# Nanobody substitutions against an archaeal response regulator

The target is a two-component system response regulator from a Thermoplasmatota archaeon.

Target sequence: MKKIIAVDDELDLLFTIKKVIEYSNDDYKVTTIDSGKKLFQQLKKETPDLILLDIMMPVENGWEIHKKIKSTPEWSRIPIIFISSVVDDTSKRTAREMGDDYLEKPFTFDDLNTKIKNVLNKIK

Starting nanobody, numbered sequentially along the chain: QVQLVESGGGLVQPRGSLRLSCAASGFTDSPLVMSWYRQAPGKEREMVSTIYLLIDGTNYSDSVKGRFTISRDNAKNTVYLHMNSLKPEDTAVYYCNAETPDENPWGQGTQVTVSS

Modelled complex:
């Protein structure tokens, strides 16, 4: 079973993401989280196979959260897919240089599932 | 007072077509997920098709793929099921379902009967 955490402050989008991913693959389990604080509490309990991380969030944005994850040895290898409404070419390049990926809003069912499959298939 | 009202059911010949409608009202915000389910006599209720609001995409059961099409009119908060190439095994009560994080209401159902 692959464990996925989705982090976004838009609760309706989180609900929809969970439905889409879990419908597409019975082996995927999505935990939805709406803040950096709750994310770090969850990471201390259990390490996921993948984090979907929204960039534009209040209090602590996705870049700040990403930096904390990558600077923590026990979490630094967790693959991350960023989710954003606006992602310039520089931000896309930076994510890829860190070994991570991105998904631009709005996205389709197929885009989401393809990104997840590609990342999880690289983890052997 | 959230309501889902199905319409468009009836008696149809094999290889015929029907369009079902499901009008949603009373929601504070538009439903995030809308689906059609069906239940034939003596069988469990099964998913037929699903459409999402915030993520572009649709799902179909294998038994209806290629024959049925789900669509959504967001301005009217209405979901349609276009049923083509109907078969006797499509005979069932068809139910509309809507989902939000807080609510998961069902319609009363509409009967579709495909003559054998």
């Amino acid at each position: 079973m692959k464990k996925i955490i989705a982090v976004d402050d838009e609760l309706d989008l989180l609900f929809t993401i969970k439905k889409v991913i879990e419908y597409s693959n019975d082996d995927y389990k999505v935990t939805t989280i709406d803040s950096g604080k709750k994310l770090f509490q969850q990471l201390k309990k259990e390490t996921p196979d993948l984090i979907l991380l929204d960039i534009m969030m209040p209090v602590e944005n996705g870049w700040e959260i990403h930096k904390k994850i990558k600077s923590t040895p026990e979490w630094s290898r967790i693959p991350i897919i960023f989710i954003s409404s606006v992602v310039d070419d520089t931000s896309k390049r930076t994510a890829r240089e860190m070994g991570d990926d991105y998904l631009e809003k709005p996205f389709t069912f197929d885009d989401l599932n393809t990104k997840i499959k590609n990342v999880l298939n690289k983890i052997k | 007072q959230v309501q889902l009202v199905e319409s468009g059911g009836g008696l149809v010949q094999p290889r015929g077509s029907l369009r079902l409608s499901c009008a949603a009202s009373g929601f504070t915000d538009s439903p995030l997920v809308m689906s059609w389910y069906r239940q034939a006599p003596g069988k469990e209720r099964e998913m037929v098709s699903t459409i999402y609001l915030l993520i572009d995409g649709t799902n179909y059961s294998d038994s209806v793929k290629g024959r049925f099409t789900i669509s959504r009119d967001n301005a009217k908060n209405t979901v349609y099921l276009h049923m083509n190439s109907l078969k006797p095994e499509d005979t069932a009560v068809y139910y509309c379902n809507a989902e939000t994080p807080d609510e998961n209401p069902w319609g009363q159902g509409t009967q579709v009967t495909v003559s054998s």

All structures and substitution effects described here come from computational prediction, not from measurement.

## Variant 1

The binder receives Tyr52Lys, Ile55Asn, Gly57Tyr and Thr100Tyr. Its Tyr52 lies against target Thr16, Val20 and Phe109, and its Ile55 sits among these and target Leu13, Ile17, Phe107 and Thr108. Binder Gly57 and Thr100 only graze the target.

The substitutions are predicted to make the binder far less potent, and the starting sequence remains the working design. No reliable pose emerges. Polar groups probably suit this largely nonpolar patch poorly, though no single substitution can be blamed.

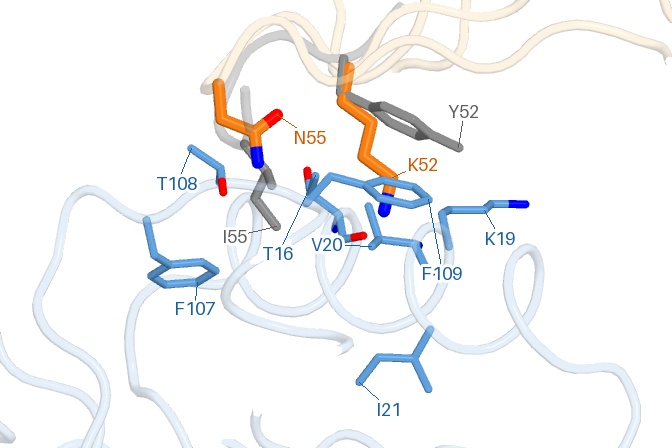
Ile55Asn and Tyr52Lys, laid onto the earlier pose near target Thr16, Val20 and Phe109, with old side chains gray, new ones orange and target residues blue. Here and below, any dashes link polar atoms that lie close in one sampled model; the discussion ignores those that don't recur across predictions.

## Variant 2

Leu32Asn replaces a CDR1 leucine that touches target Asp12 and Phe15.

Predicted binding deteriorates sharply, and the working design stands. The model cannot place this variant with confidence. Asparagine is close to leucine in size, so the likely loss is nonpolar surface against the target's aromatic ring.

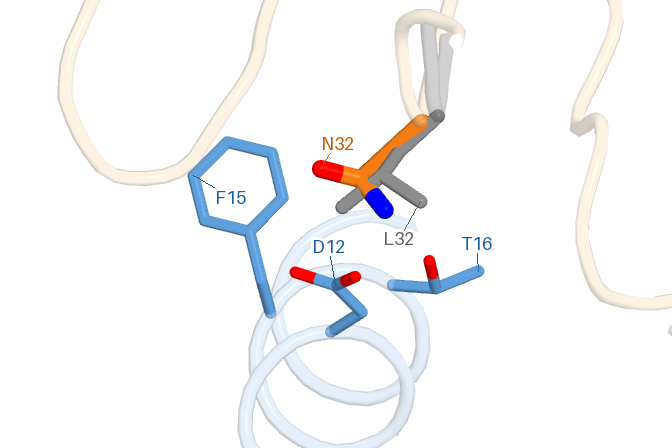
Leu32Asn beside target Asp12, Phe15 and Thr16.

## Variant 3

Tyr52Phe removes a hydroxyl from the binder ring beside target Thr16, Val20 and Phe109. Asn59Val replaces a CDR2 residue touching target Tyr23 and Phe109.

The modelled complex is more stable, and this becomes the working design. Binder Phe52 meets target Lys19, Val20, Tyr23 and Phe109, while Val59 retains only Phe109. Binder Thr50 takes over from Met47 against target Tyr23, and binder Ile55 loses target Val20. A less polar ring may settle better here, but the two substitutions cannot be separated.

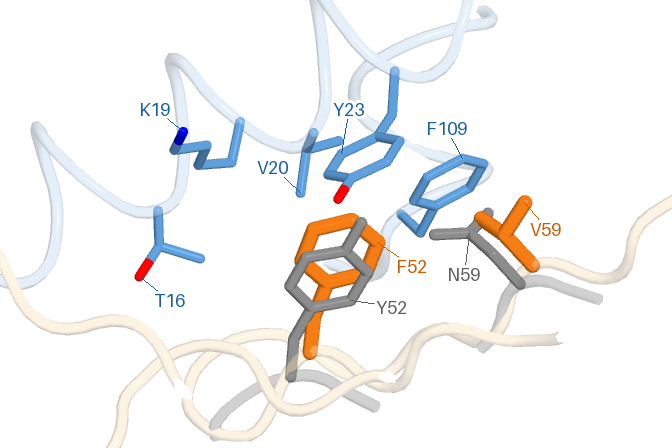
Tyr52Phe and Asn59Val near target Lys19, Val20, Tyr23 and Phe109.

## Variant 4

Asp56Pro alters a CDR2 residue whose backbone hydrogen-bonds to that of target Phe109.

The substitution is expected to make the binder more potent, and it joins the working design. The hydrogen bond survives, and binder Ile55 regains target Val20. Proline restricts backbone rotation and may hold the loop in a shape that fits.

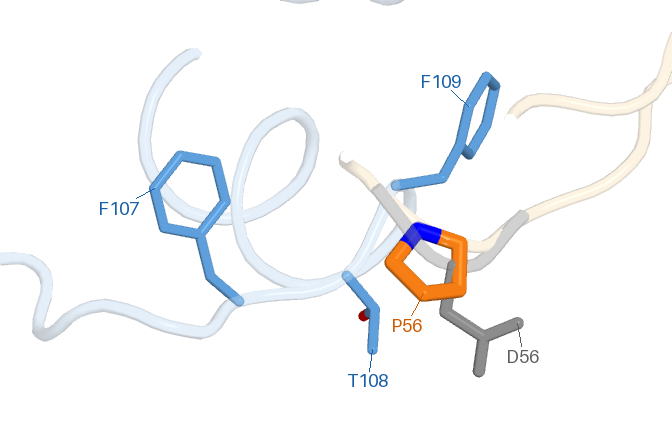
Asp56Pro beside target Phe107, Thr108 and Phe109.

## Variant 5

This variant combines Ser35Thr, Phe52His, Leu54Ser and Ile55Arg. Binder Ser35 brushes target Tyr23, Leu54 touches target Asp12 and Thr16, and Phe52 and Ile55 cover the patch around target Val20.

Computed binding falls steeply, so none is kept. No dependable pose is found, plausibly because polar or charged side chains give up nonpolar contact and are costly to bury.

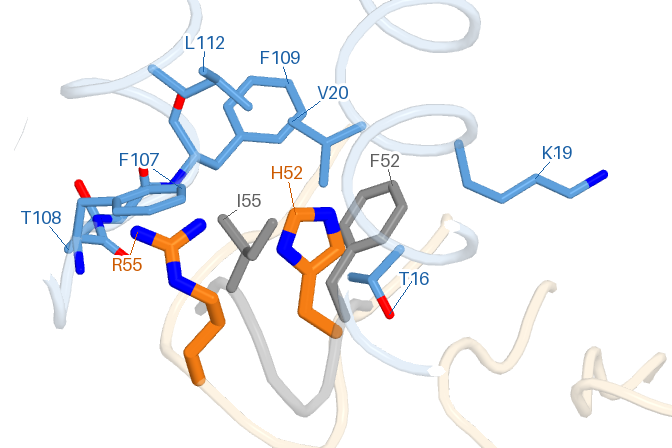
Ile55Arg and Phe52His, laid onto the earlier pose near target Thr16, Val20, Phe107 and Phe109.

## Variant 6

Thr100Asp changes a CDR3 residue that just reaches target Phe15.

The predicted complex is about equally stable, and the working design keeps threonine. Aspartate makes the same glancing contact, suggesting that this position is peripheral enough to tolerate charge.

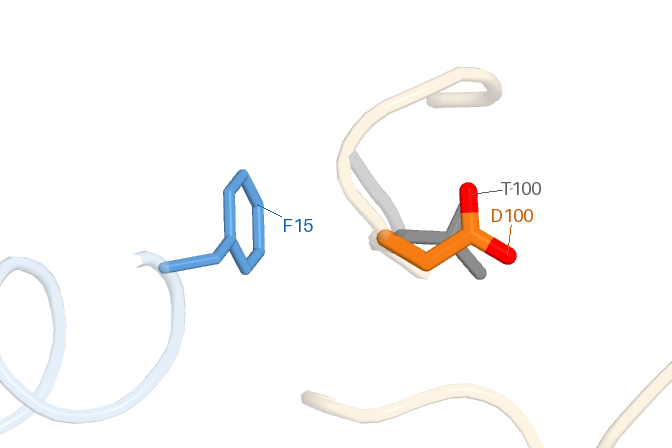
Thr100Asp near target Phe15.

## Variant 7

Ile55Met replaces the branched binder side chain lodged among target Leu13, Thr16, Ile17, Val20, Phe107 and Thr108.

The binder is predicted to be less potent, and isoleucine stays. Methionine reaches target Phe109 and Leu112 but loses Leu13 and Ile17, while binder Phe52 gains target Thr16. Both side chains are nonpolar, so shape probably matters: the longer, flexible chain leaves part of the pocket unfilled.

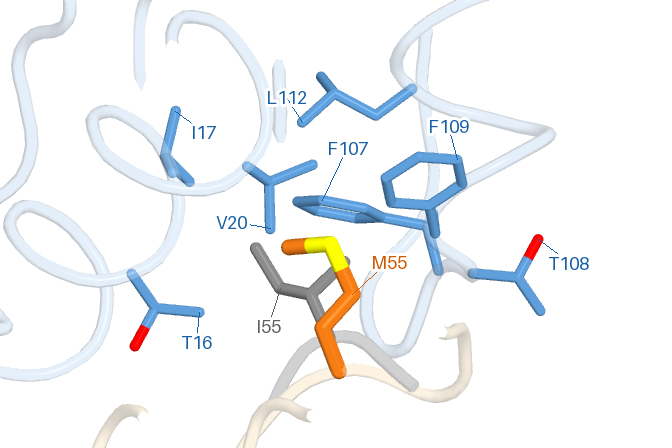
Ile55Met among target Ile17, Val20, Phe107, Phe109 and Leu112.

## Variant 8

The substitutions are Leu54Gly, Ile55Phe, Pro56Glu and Pro101Leu. Binder Leu54 touches target Asp12 and Thr16, Ile55 fills its pocket, Pro56 bonds to the backbone of target Phe109, and Pro101 rests against target Phe15.

Modelled binding deteriorates greatly, and the variant is set aside. Without a trustworthy pose, the cause is uncertain. Glycine and the loss of proline could loosen CDR2, while phenylalanine could crowd the pocket.

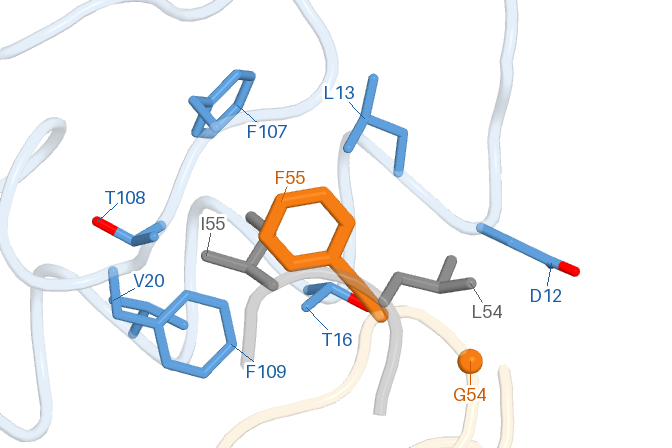
Ile55Phe and Leu54Gly near target Asp12, Leu13, Val20 and Phe107.

## Variant 9

Leu32Met, Ser35Thr, Ile55Val and Val59Ser come together. Binder Leu32 meets target Asp12 and Phe15, Ser35 skims target Tyr23, Ile55 occupies the pocket, and Val59 touches target Phe109.

The computed complex is much less stable, leaving the working design unchanged. Binder Met32 preserves leucine's contacts, but Thr35 and Ser59 make no lasting ones. The shorter Val55 misses target Leu13 and Ile17, as methionine does at that position, which may explain part of the decline.

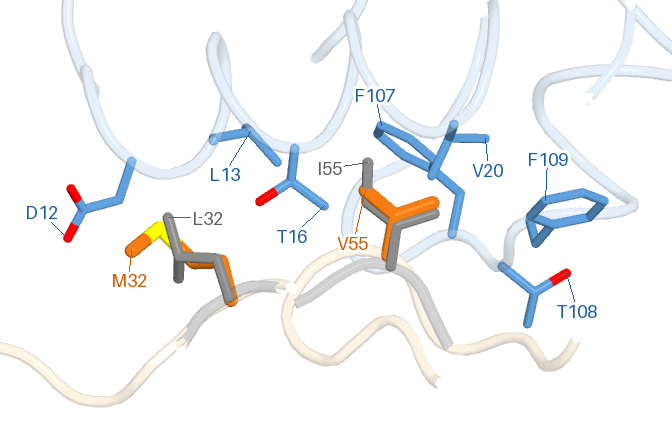
Ile55Val and Leu32Met near target Asp12, Leu13, Val20 and Phe107.

## Variant 10

This variant carries Phe52Ser, Pro56Trp, Glu99Tyr and Pro101Ala. Binder Phe52 spans target Lys19, Val20, Tyr23 and Phe109, and Pro56 bonds to the last of these. Binder Glu99 forms a salt bridge with target Lys19 and a hydrogen bond with Tyr23. Like binder Pro101, it also touches target Phe15.

Predicted potency is far lower, and the substitutions are dropped. The pose is unresolved, but losing the ring at position 52 and the salt bridge together is probably costly.

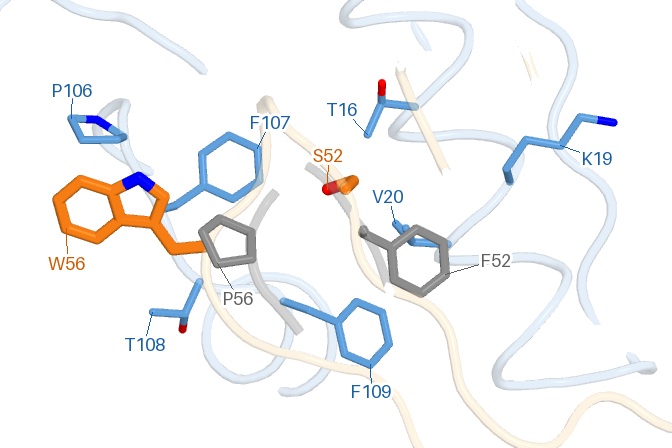
Pro56Trp and Phe52Ser near target Lys19, Val20, Thr108 and Phe109.

## Variant 11

The binder receives Leu32Ile, Thr50Val, Ile55Leu and Glu99Met. Its Leu32 touches target Asp12 and Phe15, Thr50 meets target Tyr23, Ile55 sits in the pocket, and Glu99 bonds to target Lys19 and Tyr23.

Expected binding weakens severely, and the working design stands. Binder Val50 keeps its contact, but Ile32 loses target Phe15, and Leu55 loses target Leu13, Ile17 and Thr108. Binder Met99 cannot reproduce glutamate's polar bonds, and Pro56 loses its backbone bond. Even exchanges between isomers appear to disturb the fit, although none is isolated here.

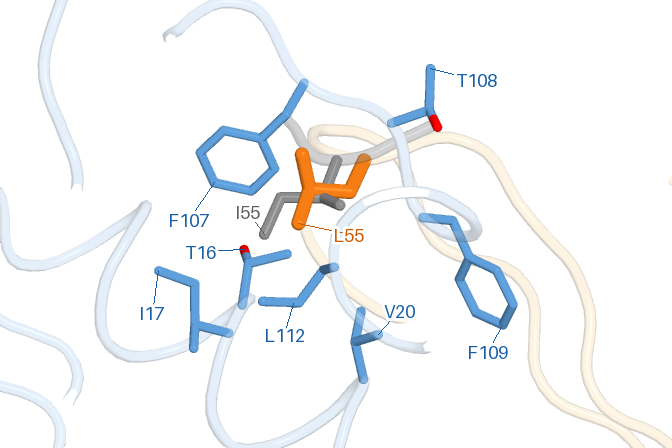
Ile55Leu among target Thr16, Ile17, Val20 and Phe107.

## Variant 12

Asn104Asp alters a CDR3 residue with no persistent target contact.

The modelled complex is about as stable as before, and asparagine is retained. Aspartate also stays clear of the target, so its charge presumably finds no partner there.

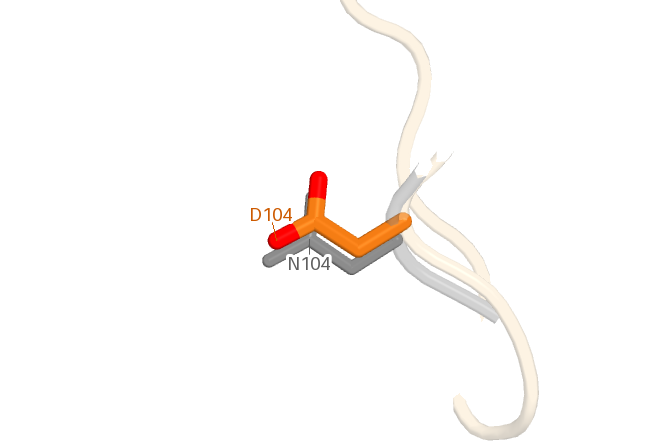
Asn104Asp, with no target residue close enough to draw.

## Variant 13

Ser30Pro changes a CDR1 residue that does not steadily engage the target.

Predicted potency is about the same, and the working design keeps serine. Proline adds no contact, and the loop appears to tolerate its rigidity.

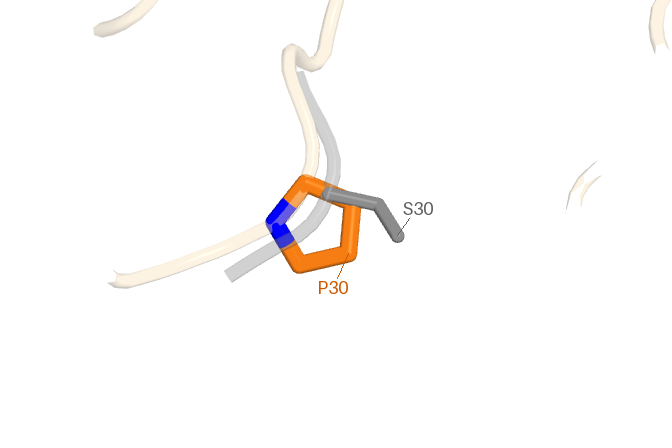
Ser30Pro, with no target residue near enough to show.

## Variant 14

Ser30Pro and Thr100Asp return alongside Leu53Lys and Val59Asn. Binder Ser30 and Leu53 lack steady contacts, Thr100 grazes target Phe15, and Val59 touches target Phe109.

Computed binding improves, and all four enter the working design. The restored binder Asn59 keeps target Phe109 and hydrogen-bonds to the backbone of target Tyr23. Binder Phe52 gains target Thr16, and Pro56 gains target Thr108. Ser30Pro and Thr100Asp each change little alone, making the new hydrogen bond an attractive explanation. Lys53 stays off the target but could contribute indirectly, as could the combination.

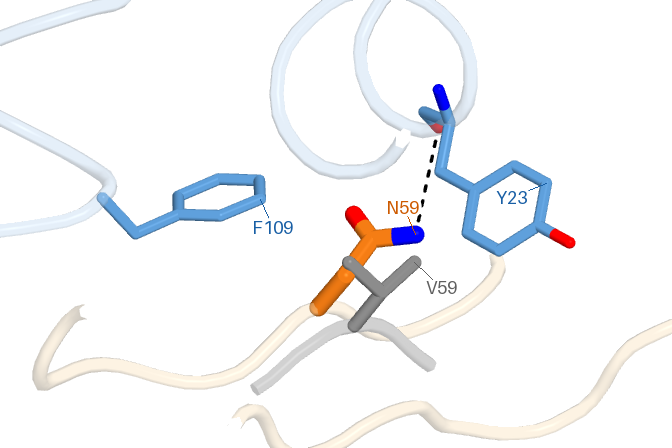
Val59Asn beside target Tyr23 and Phe109.

## Variant 15

Ile55Ser and Gly57Glu alter the binder's pocket residue and a glycine that brushes target Phe109.

The predicted complex is far less stable, and neither is kept. Binder Ser55 touches only target Phe109, and Glu57 skims Phe109 and Asp110. Binder Phe52 loses target Phe109, while Pro56 loses target Thr108 and its backbone bond. An emptied pocket is the likely problem, perhaps compounded by neighboring negative charges.

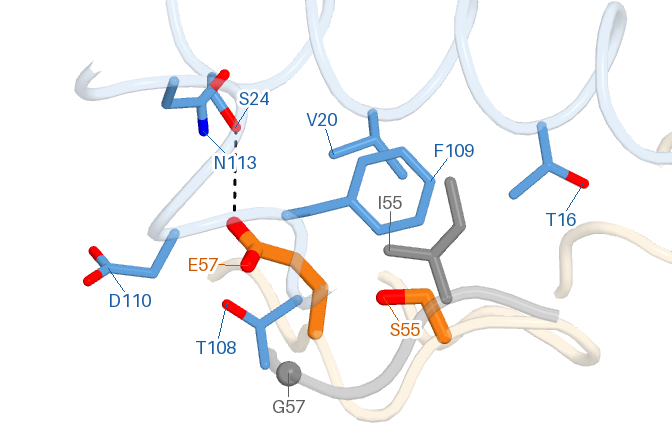
Ile55Ser and Gly57Glu near target Val20, Thr108, Phe109 and Asp110.

## Variant 16

This variant combines Leu32Pro, Leu54Gly, Glu99Met and Pro101Lys. Binder Leu32 and Leu54 touch target Asp12, while Leu32, Glu99 and Pro101 surround target Phe15. Glu99 also bonds to target Lys19 and Tyr23.

The binder is expected to be much less potent, so the working design stays. No credible pose results. The substitutions probably disrupt the cover over target Phe15, and they remove the acid that pairs with target Lys19.

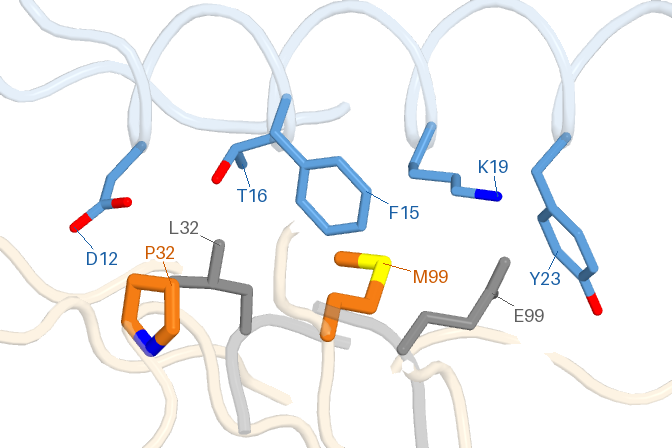
Glu99Met and Leu32Pro near target Asp12, Phe15, Lys19 and Tyr23.

## Variant 17

Pro56Ile replaces the binder proline that touches target Thr108 and bonds to the backbone of target Phe109.

Predicted binding deteriorates, and proline stays. Isoleucine keeps both interactions, reaches target Pro106 and adds a backbone hydrogen bond with target Phe107. However, binder Ile55 loses target Leu13 and Ile17, and binder Phe52 loses target Tyr23. The local gains seem to come at the expense of how the loop is seated.

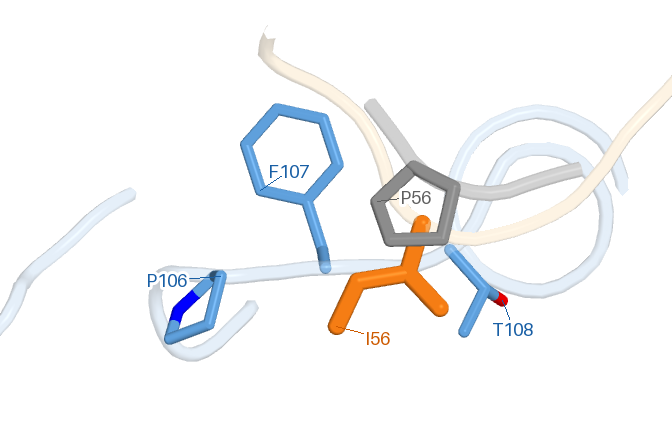
Pro56Ile beside target Pro106, Phe107 and Thr108.

## What the target asks of a binder

The best design overall is variant 14, which differs from the start by Ser30Pro, Tyr52Phe, Leu53Lys, Asp56Pro and Thr100Asp. Its interface is modelled with confidence, and its predicted binding is far better than that of the starting nanobody.

Final sequence: QVQLVESGGGLVQPRGSLRLSCAASGFTDPPLVMSWYRQAPGKEREMVSTIFKLIPGTNYSDSVKGRFTISRDNAKNTVYLHMNSLKPEDTAVYYCNAEDPDENPWGQGTQVTVSS

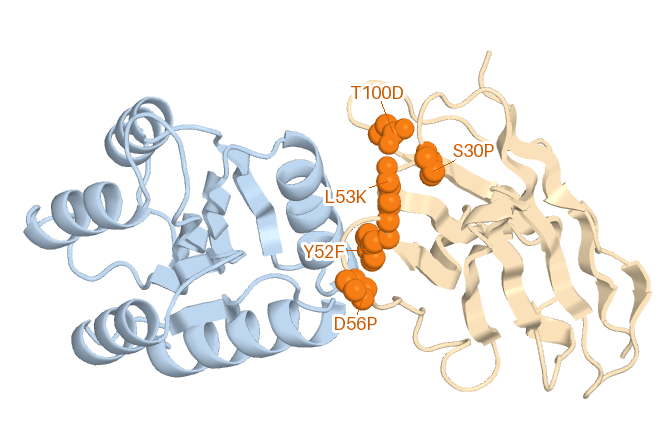
The final complex, with the target pale blue, the binder pale orange and side chains that differ from the start as orange spheres.

The predictions favor a closely fitted, nonpolar CDR2. Isoleucine at binder position 55 reaches target Leu13 and Ile17, which methionine fails to do even as a lone substitution. Proline at 56 is preferred to aspartate or isoleucine, probably because it keeps its neighbor seated. The favored design also has phenylalanine at 52, against target Val20, Tyr23 and Phe109, and asparagine at 59, bonded to the target backbone.

Around target Phe15, the predictions favor nonpolar leucine at binder position 32. Binder Leu54, Pro101 and the acidic Glu99, paired with target Lys19, also appear worth keeping, although they change only in groups. Binder positions 30, 100 and 104 tolerate the substitutions tried.

The predictions argue against polar side chains at binder positions 32, 52 and 55, against reshaping the side chain at 55, and against gaining peripheral contacts that draw it away from target Leu13 and Ile17.